# Fitting an antibody Fv to a NifU family Fe-S cluster assembly protein

This site asks a binder to cover greasy side chains while accommodating the charged and polar groups beside them, which are costly to bury without a partner. It lies on the helices and loops of a SUF system NifU family Fe-S cluster assembly protein from Bacteria candidate phyla.

Target sequence: MNSIYQEIILEHYKNPHNFGTIKDPTKKTSAANPLCGDEIEIAILFKKNKVEEIKFKGRGCAISQASASILTDFVLGKVKDDLKKLDKDFMIKLLGIELGPNRIKCALLSLEALHKLIV

Starting Fv: VH: QVQLVQSGAEVKETGESLNISCKVSGNSRRGKIFSWVRQMPGNGLEWMGRILTNSSSTNYRPSFQGHVTISADKSTSTAYLQWRSLKASDTAMYYCARLGYHYKVDTPMFYLTLIWGQGTMVTVSS VL: EIVMTQSPLTLPVTPGAPASISCRSSQSLVQFDGNTVLDWYLQKPGQSPQLLIYLASNRDSGVPDRFSGSGSGTDFTLKISRVEAEDVGVYYCMQIYSKFDFGQGTRLEIK

A model of the two together, with the target as the first chain:
Amino acid sequence: MNSIYQEIILEHYKNPHNFGTIKDPTKKTSAANPLCGDEIEIAILFKKNKVEEIKFKGRGCAISQASASILTDFVLGKVKDDLKKLDKDFMIKLLGIELGPNRIKCALLSLEALHKLIV
Amino acid sequence: QVQLVQSGAEVKETGESLNISCKVSGNSRRGKIFSWVRQMPGNGLEWMGRILTNSSSTNYRPSFQGHVTISADKSTSTAYLQWRSLKASDTAMYYCARLGYHYKVDTPMFYLTLIWGQGTMVTVSS
Amino acid sequence: EIVMTQSPLTLPVTPGAPASISCRSSQSLVQFDGNTVLDWYLQKPGQSPQLLIYLASNRDSGVPDRFSGSGSGTDFTLKISRVEAEDVGVYYCMQIYSKFDFGQGTRLEIK
């Protein structure tokens, strides 16, 4: 591991942040990649238009799990309207490593689930 | 405006142990990435090492390996810098710094910065 | 470890004059997306370091436009178009690509 980004990914894969459920969430959604069977469920609690609590569960490849962990850490405490502006380019830059086409799909699954929460 | 609050200044003698702390304001259980930075009197900034609080995984600059211990408490989002036996050359200002993520939606732009604590002055007399 | 080398180490400047600080890295700081992960920090007397420039050339919020950063790859420059008394302090370049490495610092002084 040579970069800070690779160390962050390994940390989040081995020890996921925000893994679990919320008892009474404001919203809960899921997303799946039908090609590989990866699944991510995100639950969120909004308070005063900010992310008060966020949790994820799921199964899938290391990149999908690490990206969910990293994304949920990033959005905690953020304003709901700012979450609408997060896109593919943001997610790739947040991970900070070069990904092939198949890995990009894994990386975006959690963002897809998050966007469904904030429509 | 996240703040890092460090423990107060320390005046110690050689051979004594010491543990100084750095806490993110509030009681977040999120994992954090903390670094310790030394600044000897009249000198520049030196990165000492970092810890990922969730796993307690550490990485040290080789010159600090074995001389100090970096540890953390994930439940309190607190990082620690410890000496078992202080030397006069340990006299310095010690900063903690946390890795911060920034996203400017308008440009759009993602970048990482360090968020700095106020510093802890450690004075070691012989 | 990425060695960061600054010059000059001390920079006496007449008020109102321009200033230029050089920083070189022992390896390229360019990421896969073309961004250069080099920051500039200012430590004013008695204070913690504060961010001036991120990604080699972007001013942080509230930083006056007399500050500008440039360069890519391994060679970087911080310029101050007109030095003011409040600019006194030590300037550090820093790489955030891997472990954090700082330059030696450049002490800006008013002469």

All structures and binding effects described here were computed, and none was measured. Numbering is sequential along each chain. Antibody residues are marked heavy or light, and unmarked residues belong to the target. Each step was compared with the baseline, the best design up to that point.

## Step 1: light Ser98Val

The predicted call on light Ser98Val was no change in binding, so the baseline stood. In CDR-L3, serine had hydrogen-bonded to the backbone of Asn2, whereas valine, which has no hydroxyl, only grazed Met1 and Ser3. That bond near the target's N-terminus seemed dispensable.

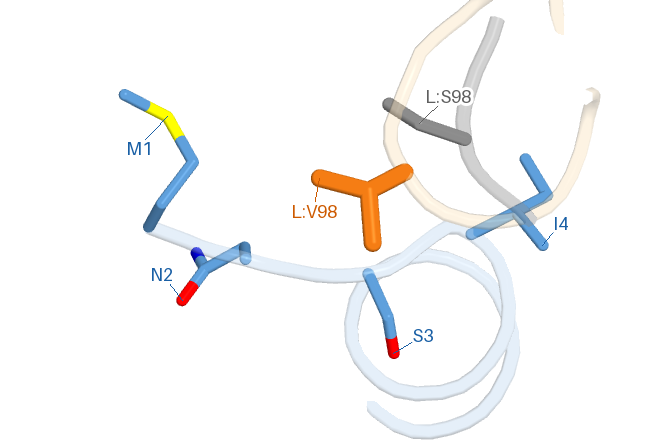
Light Ser98Val beside Met1, Asn2, Ser3 and Ile4, with the old side chain gray, the new one orange and target residues blue. Throughout, dashed lines are the polar contacts of just the one model drawn; the discussion ignores those that don't recur across predictions.

## Step 2: heavy Ser57Tyr

According to the prediction, heavy Ser57Tyr made the antibody better at holding the target, and it entered the baseline. This CDR-H2 serine had made no consistent contact, but tyrosine lay against Glu7. Heavy Leu52 also gained contact with Glu7, and heavy Tyr101 with Ile8. The ring probably helped by covering helix surface that serine could not reach.

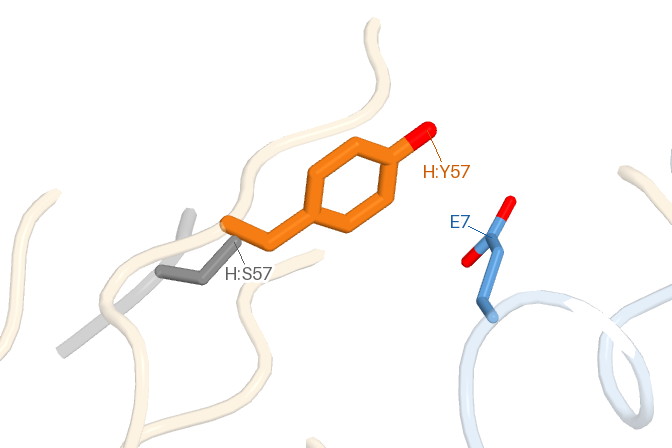
Heavy Ser57Tyr with target Glu7.

## Step 3: light Asp33Glu

Carrying light Asp33Glu, the modelled complex appeared less stable than the baseline, and the substitution was dropped. The CDR-L1 aspartate had just brushed Lys93, while the longer glutamate brought its negative charge close to Asp89. The position may be sensitive to side-chain length and charge placement. New hydrogen bonds from heavy Ser55 to Glu11 and light Gln31 to Tyr5 did not compensate.

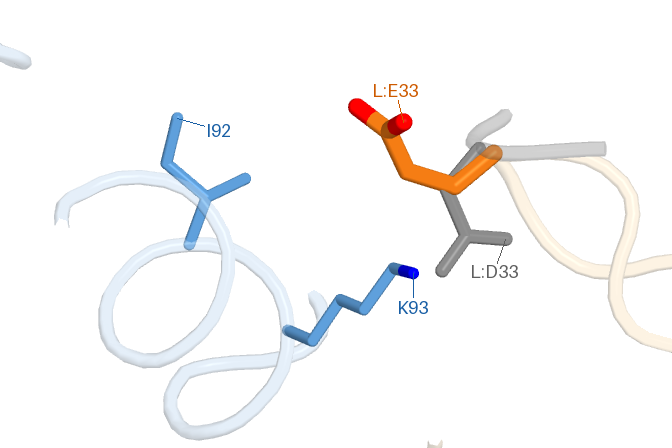
Light Asp33Glu with target Ile92 and Lys93.

## Step 4: heavy Arg30Gln

Against the baseline, heavy Arg30Gln was equivalent in predicted binding, so arginine stayed. This CDR-H1 residue had rested against Asp73. Glutamine hydrogen-bonded to that aspartate and leaned on Leu76, while heavy Tyr101 picked up Phe74. The new contacts apparently offered no more than arginine had.

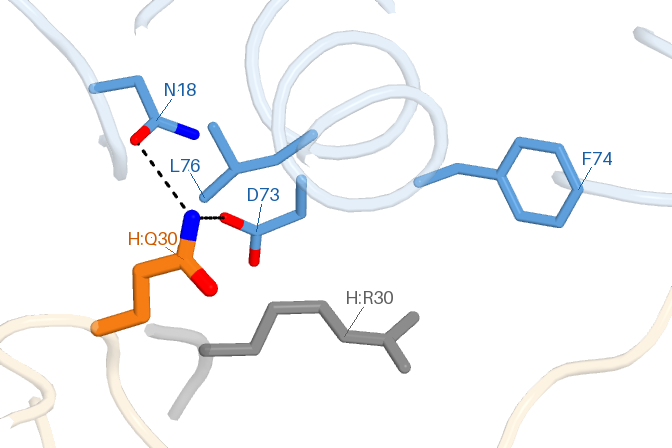
Heavy Arg30Gln with target Asn18, Asp73, Phe74 and Leu76.

## Step 5: heavy Leu52Phe

With heavy Leu52Phe, computed binding went up, and the substitution joined heavy Ser57Tyr in the baseline. The CDR-H2 leucine had covered Glu7 and Glu11, and phenylalanine kept both while adding Ile8. Heavy Ser55 gained a hydrogen bond to Glu11 and contact with Asn15, and heavy Tyr101 met Leu94. The broader ring plausibly fitted this helix face better, reaching the hydrophobic residue beside the two acids.

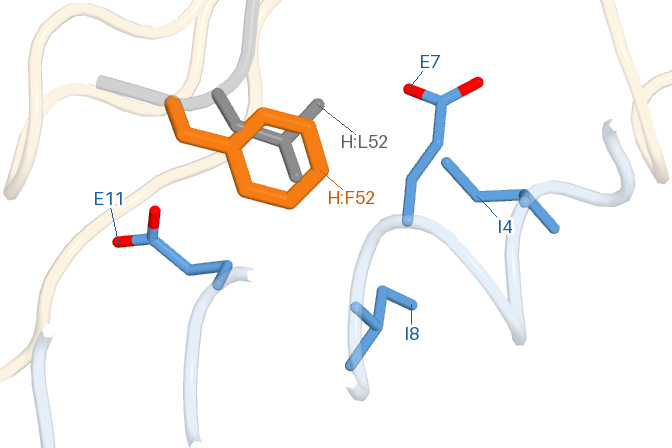
Heavy Leu52Phe with target Ile4, Glu7, Ile8 and Glu11.

## Step 6: light Gln31Asn

As far as predicted binding went, light Gln31Asn was detrimental, and it was set aside. The CDR-L1 glutamine had only skimmed Tyr5, and asparagine, one methylene shorter, made no lasting contact. Heavy Arg29 lost its hydrogen bond to the Glu52 backbone, and heavy Tyr57 came off Glu7. So faint a local contact does not readily explain the result.

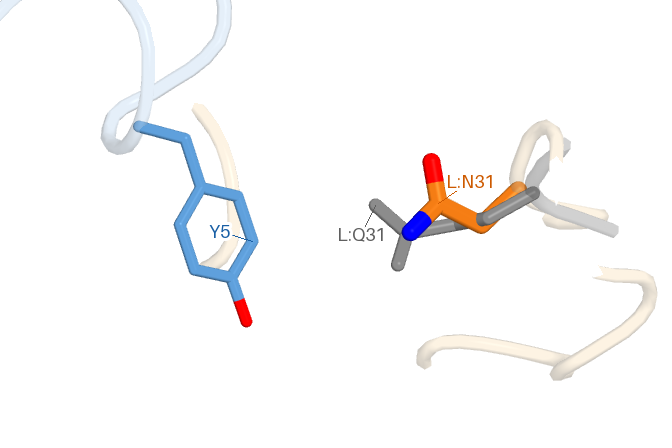
Light Gln31Asn with target Tyr5.

## Step 7: light Asp33Ser

For light Asp33Ser, the prediction was reduced binding, so aspartate remained. Serine actually made fuller contact with Lys93, and the light chain added contacts with Ser3 and Tyr5. However, heavy Arg29, heavy Ser55 and heavy Phe110 lost contacts with Glu52, Asn15 and Tyr5, respectively. Since glutamate also fared worse, a short acid may suit this spot near Lys93, although no salt bridge was seen.

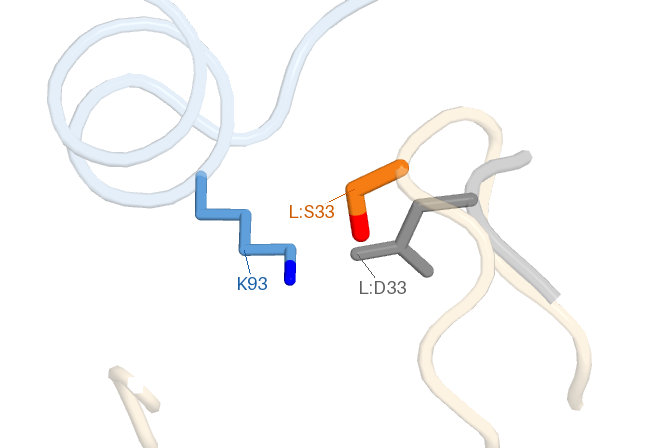
Light Asp33Ser with target Lys93.

## Step 8: heavy Ser55Thr

Heavy Ser55Thr was predicted to make the antibody worse at holding the target and was not kept. Threonine still touched Glu11 and Asn15 but lacked serine's hydrogen bond to Glu11. Heavy Asn54 also lost its bond to the Asn15 backbone, and heavy Tyr101 left Leu94. The extra methyl group may have disturbed the hydrogen-bonding geometry of CDR-H2.

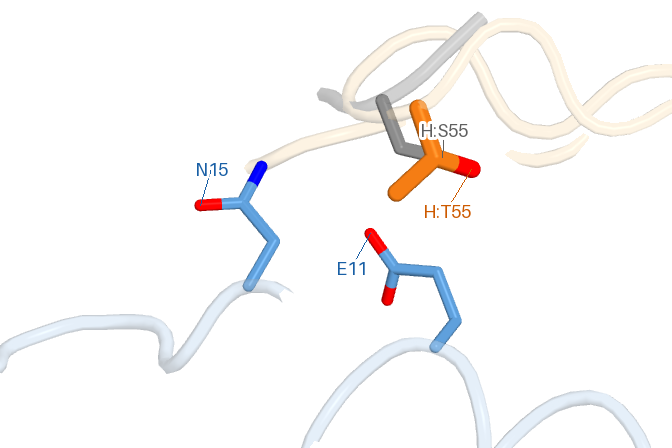
Heavy Ser55Thr with target Glu11 and Asn15.

## Step 9: heavy Tyr103Asn

With heavy Tyr103Asn, the computed complex looked less stable, and the baseline held. The CDR-H3 tyrosine had lain across Phe74, Leu86 and Phe90, whereas asparagine merely grazed Lys78. Heavy Val105 lost Lys85 and heavy Tyr57 lost Glu7, though heavy Leu112 gained Ile4. A small polar amide was probably poor cover for this hydrophobic patch.

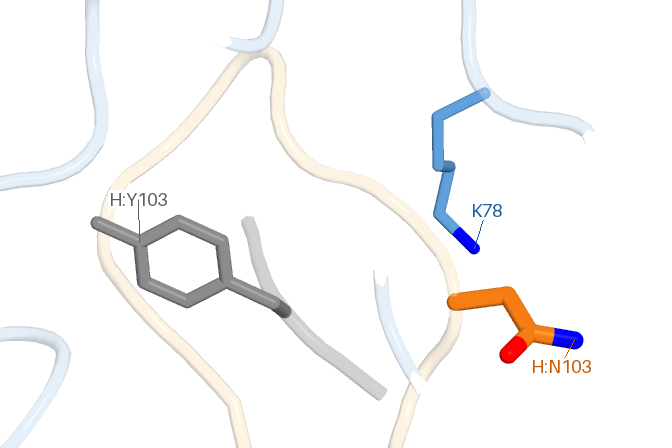
Heavy Tyr103Asn with target Lys78, the old binder superimposed on the new pose.

## Step 10: heavy Ser55Arg

Compared with the baseline, heavy Ser55Arg gave weaker predicted binding and was discarded. Arginine gave up serine's contacts with Glu11 and Asn15 and found no stable partner. Heavy Ser56 formed hydrogen bonds to both, but heavy Asn54 lost His17 and its bond to the Asn15 backbone. A positive charge apparently could not replace the small hydroxyl, even beside a glutamate.

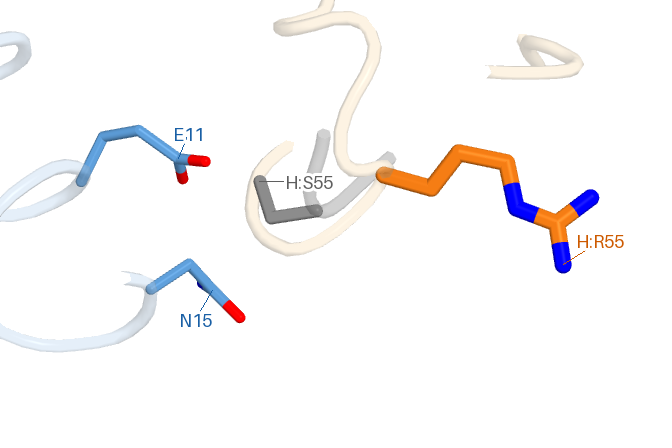
Heavy Ser55Arg with target Glu11 and Asn15.

## Step 11: heavy Tyr103Ile

Modelled binding went down with heavy Tyr103Ile, so tyrosine was retained. Isoleucine kept Phe74 and Phe90 but missed Leu86. Elsewhere, heavy Asn54 lost His17 and heavy Phe110 lost Tyr5. Taken with the asparagine result, this suggested that the patch needs the ring's reach as well as its hydrophobicity.

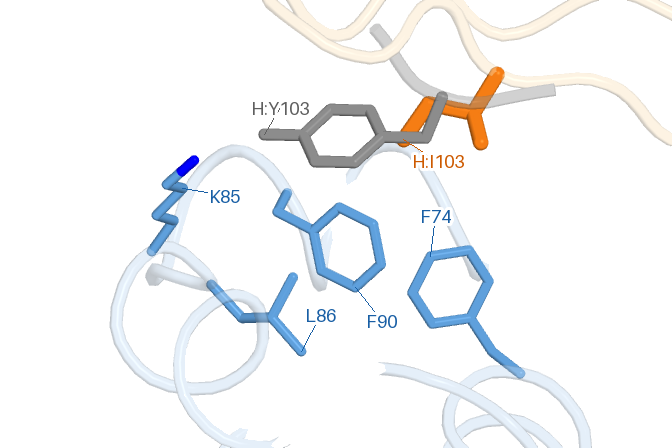
Heavy Tyr103Ile with target Phe74, Lys85, Leu86 and Phe90.

## Step 12: heavy Arg30Ser

For predicted binding, heavy Arg30Ser was neutral, leaving the baseline unchanged. In this baseline, arginine sat near the like charge of Lys78, while serine made only glancing contact with Asp73. With glutamine also tolerated, the position seemed to contribute little.

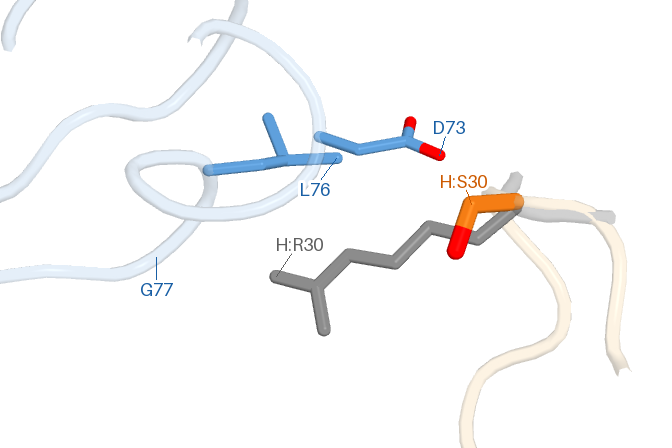
Heavy Arg30Ser with target Asp73, Leu76 and Gly77.

## Step 13: light Phe32Leu

The computed verdict on light Phe32Leu was reduced binding, and it was not carried forward. The CDR-L1 ring had spanned Ile92, Gly96, Ile97 and Glu98, of which leucine kept only Glu98. Light Ser98 gained Met1, but the heavy chain lost contacts with Glu52, Lys93 and Leu94. A flat aromatic face likely covers this loop better than a smaller, branched side chain.

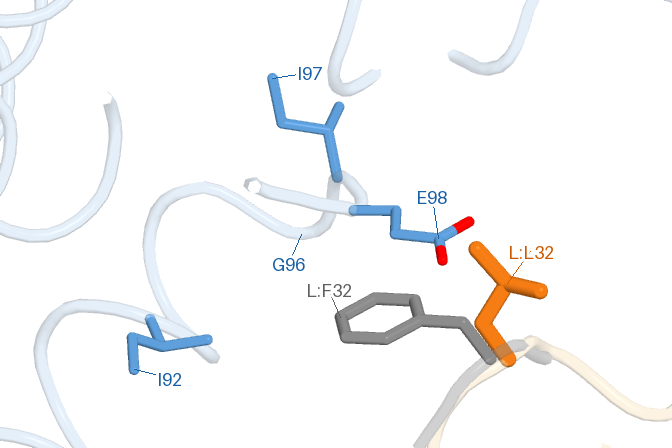
Light Phe32Leu with target Ile92, Gly96, Ile97 and Glu98.

## Step 14: heavy Ser55Lys

By the prediction, heavy Ser55Lys loosened the antibody's hold on the target, so serine stayed. Lysine engaged neither Glu11 nor Asn15, and heavy Asn54 again lost its bond to the Asn15 backbone, although light Ser98 picked up Met1. Every replacement here removed both that bond and serine's own bond to Glu11, a plausible common cause.

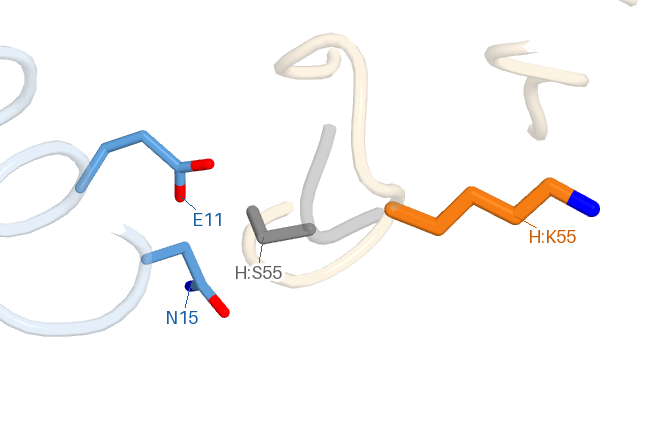
Heavy Ser55Lys with target Glu11 and Asn15.

## The resulting design

The best design carried heavy Leu52Phe/Ser57Tyr. It was predicted to bind far better than the start, and its interface was modelled with confidence.

Final Fv: VH: QVQLVQSGAEVKETGESLNISCKVSGNSRRGKIFSWVRQMPGNGLEWMGRIFTNSSYTNYRPSFQGHVTISADKSTSTAYLQWRSLKASDTAMYYCARLGYHYKVDTPMFYLTLIWGQGTMVTVSS VL: EIVMTQSPLTLPVTPGAPASISCRSSQSLVQFDGNTVLDWYLQKPGQSPQLLIYLASNRDSGVPDRFSGSGSGTDFTLKISRVEAEDVGVYYCMQIYSKFDFGQGTRLEIK

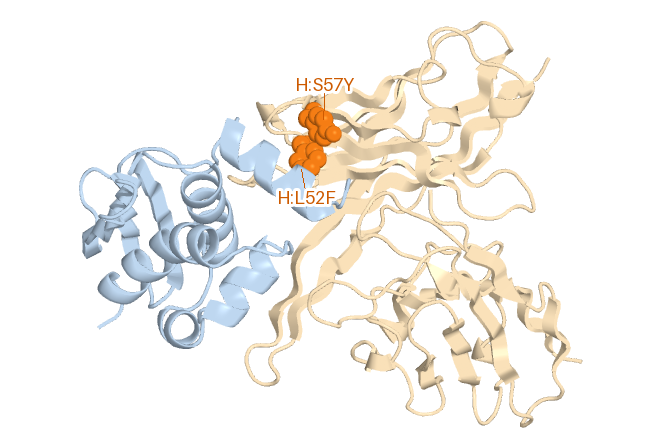
The whole final complex, with the target pale blue, the antibody pale orange and the heavy Leu52Phe/Ser57Tyr side chains as orange spheres.

## What this target wants

The predictions favor aromatic side chains on three surfaces: heavy Phe52 and heavy Tyr57 on the helix bearing Glu7, Ile8 and Glu11; heavy Tyr103 across Phe74, Leu86 and Phe90; and light Phe32 against Ile92 and the Gly96–Glu98 loop. Smaller replacements on the last two surfaces are best avoided.

At the polar edge, they favor a small hydroxyl at heavy 55, bonding to Glu11 while heavy Asn54 holds the Asn15 backbone. Branched or long basic side chains fared worse there. They also favor keeping light Gln31 and light Asp33, for less clear reasons, whereas heavy 30 and light 98 tolerated the substitutions tried without gaining from them.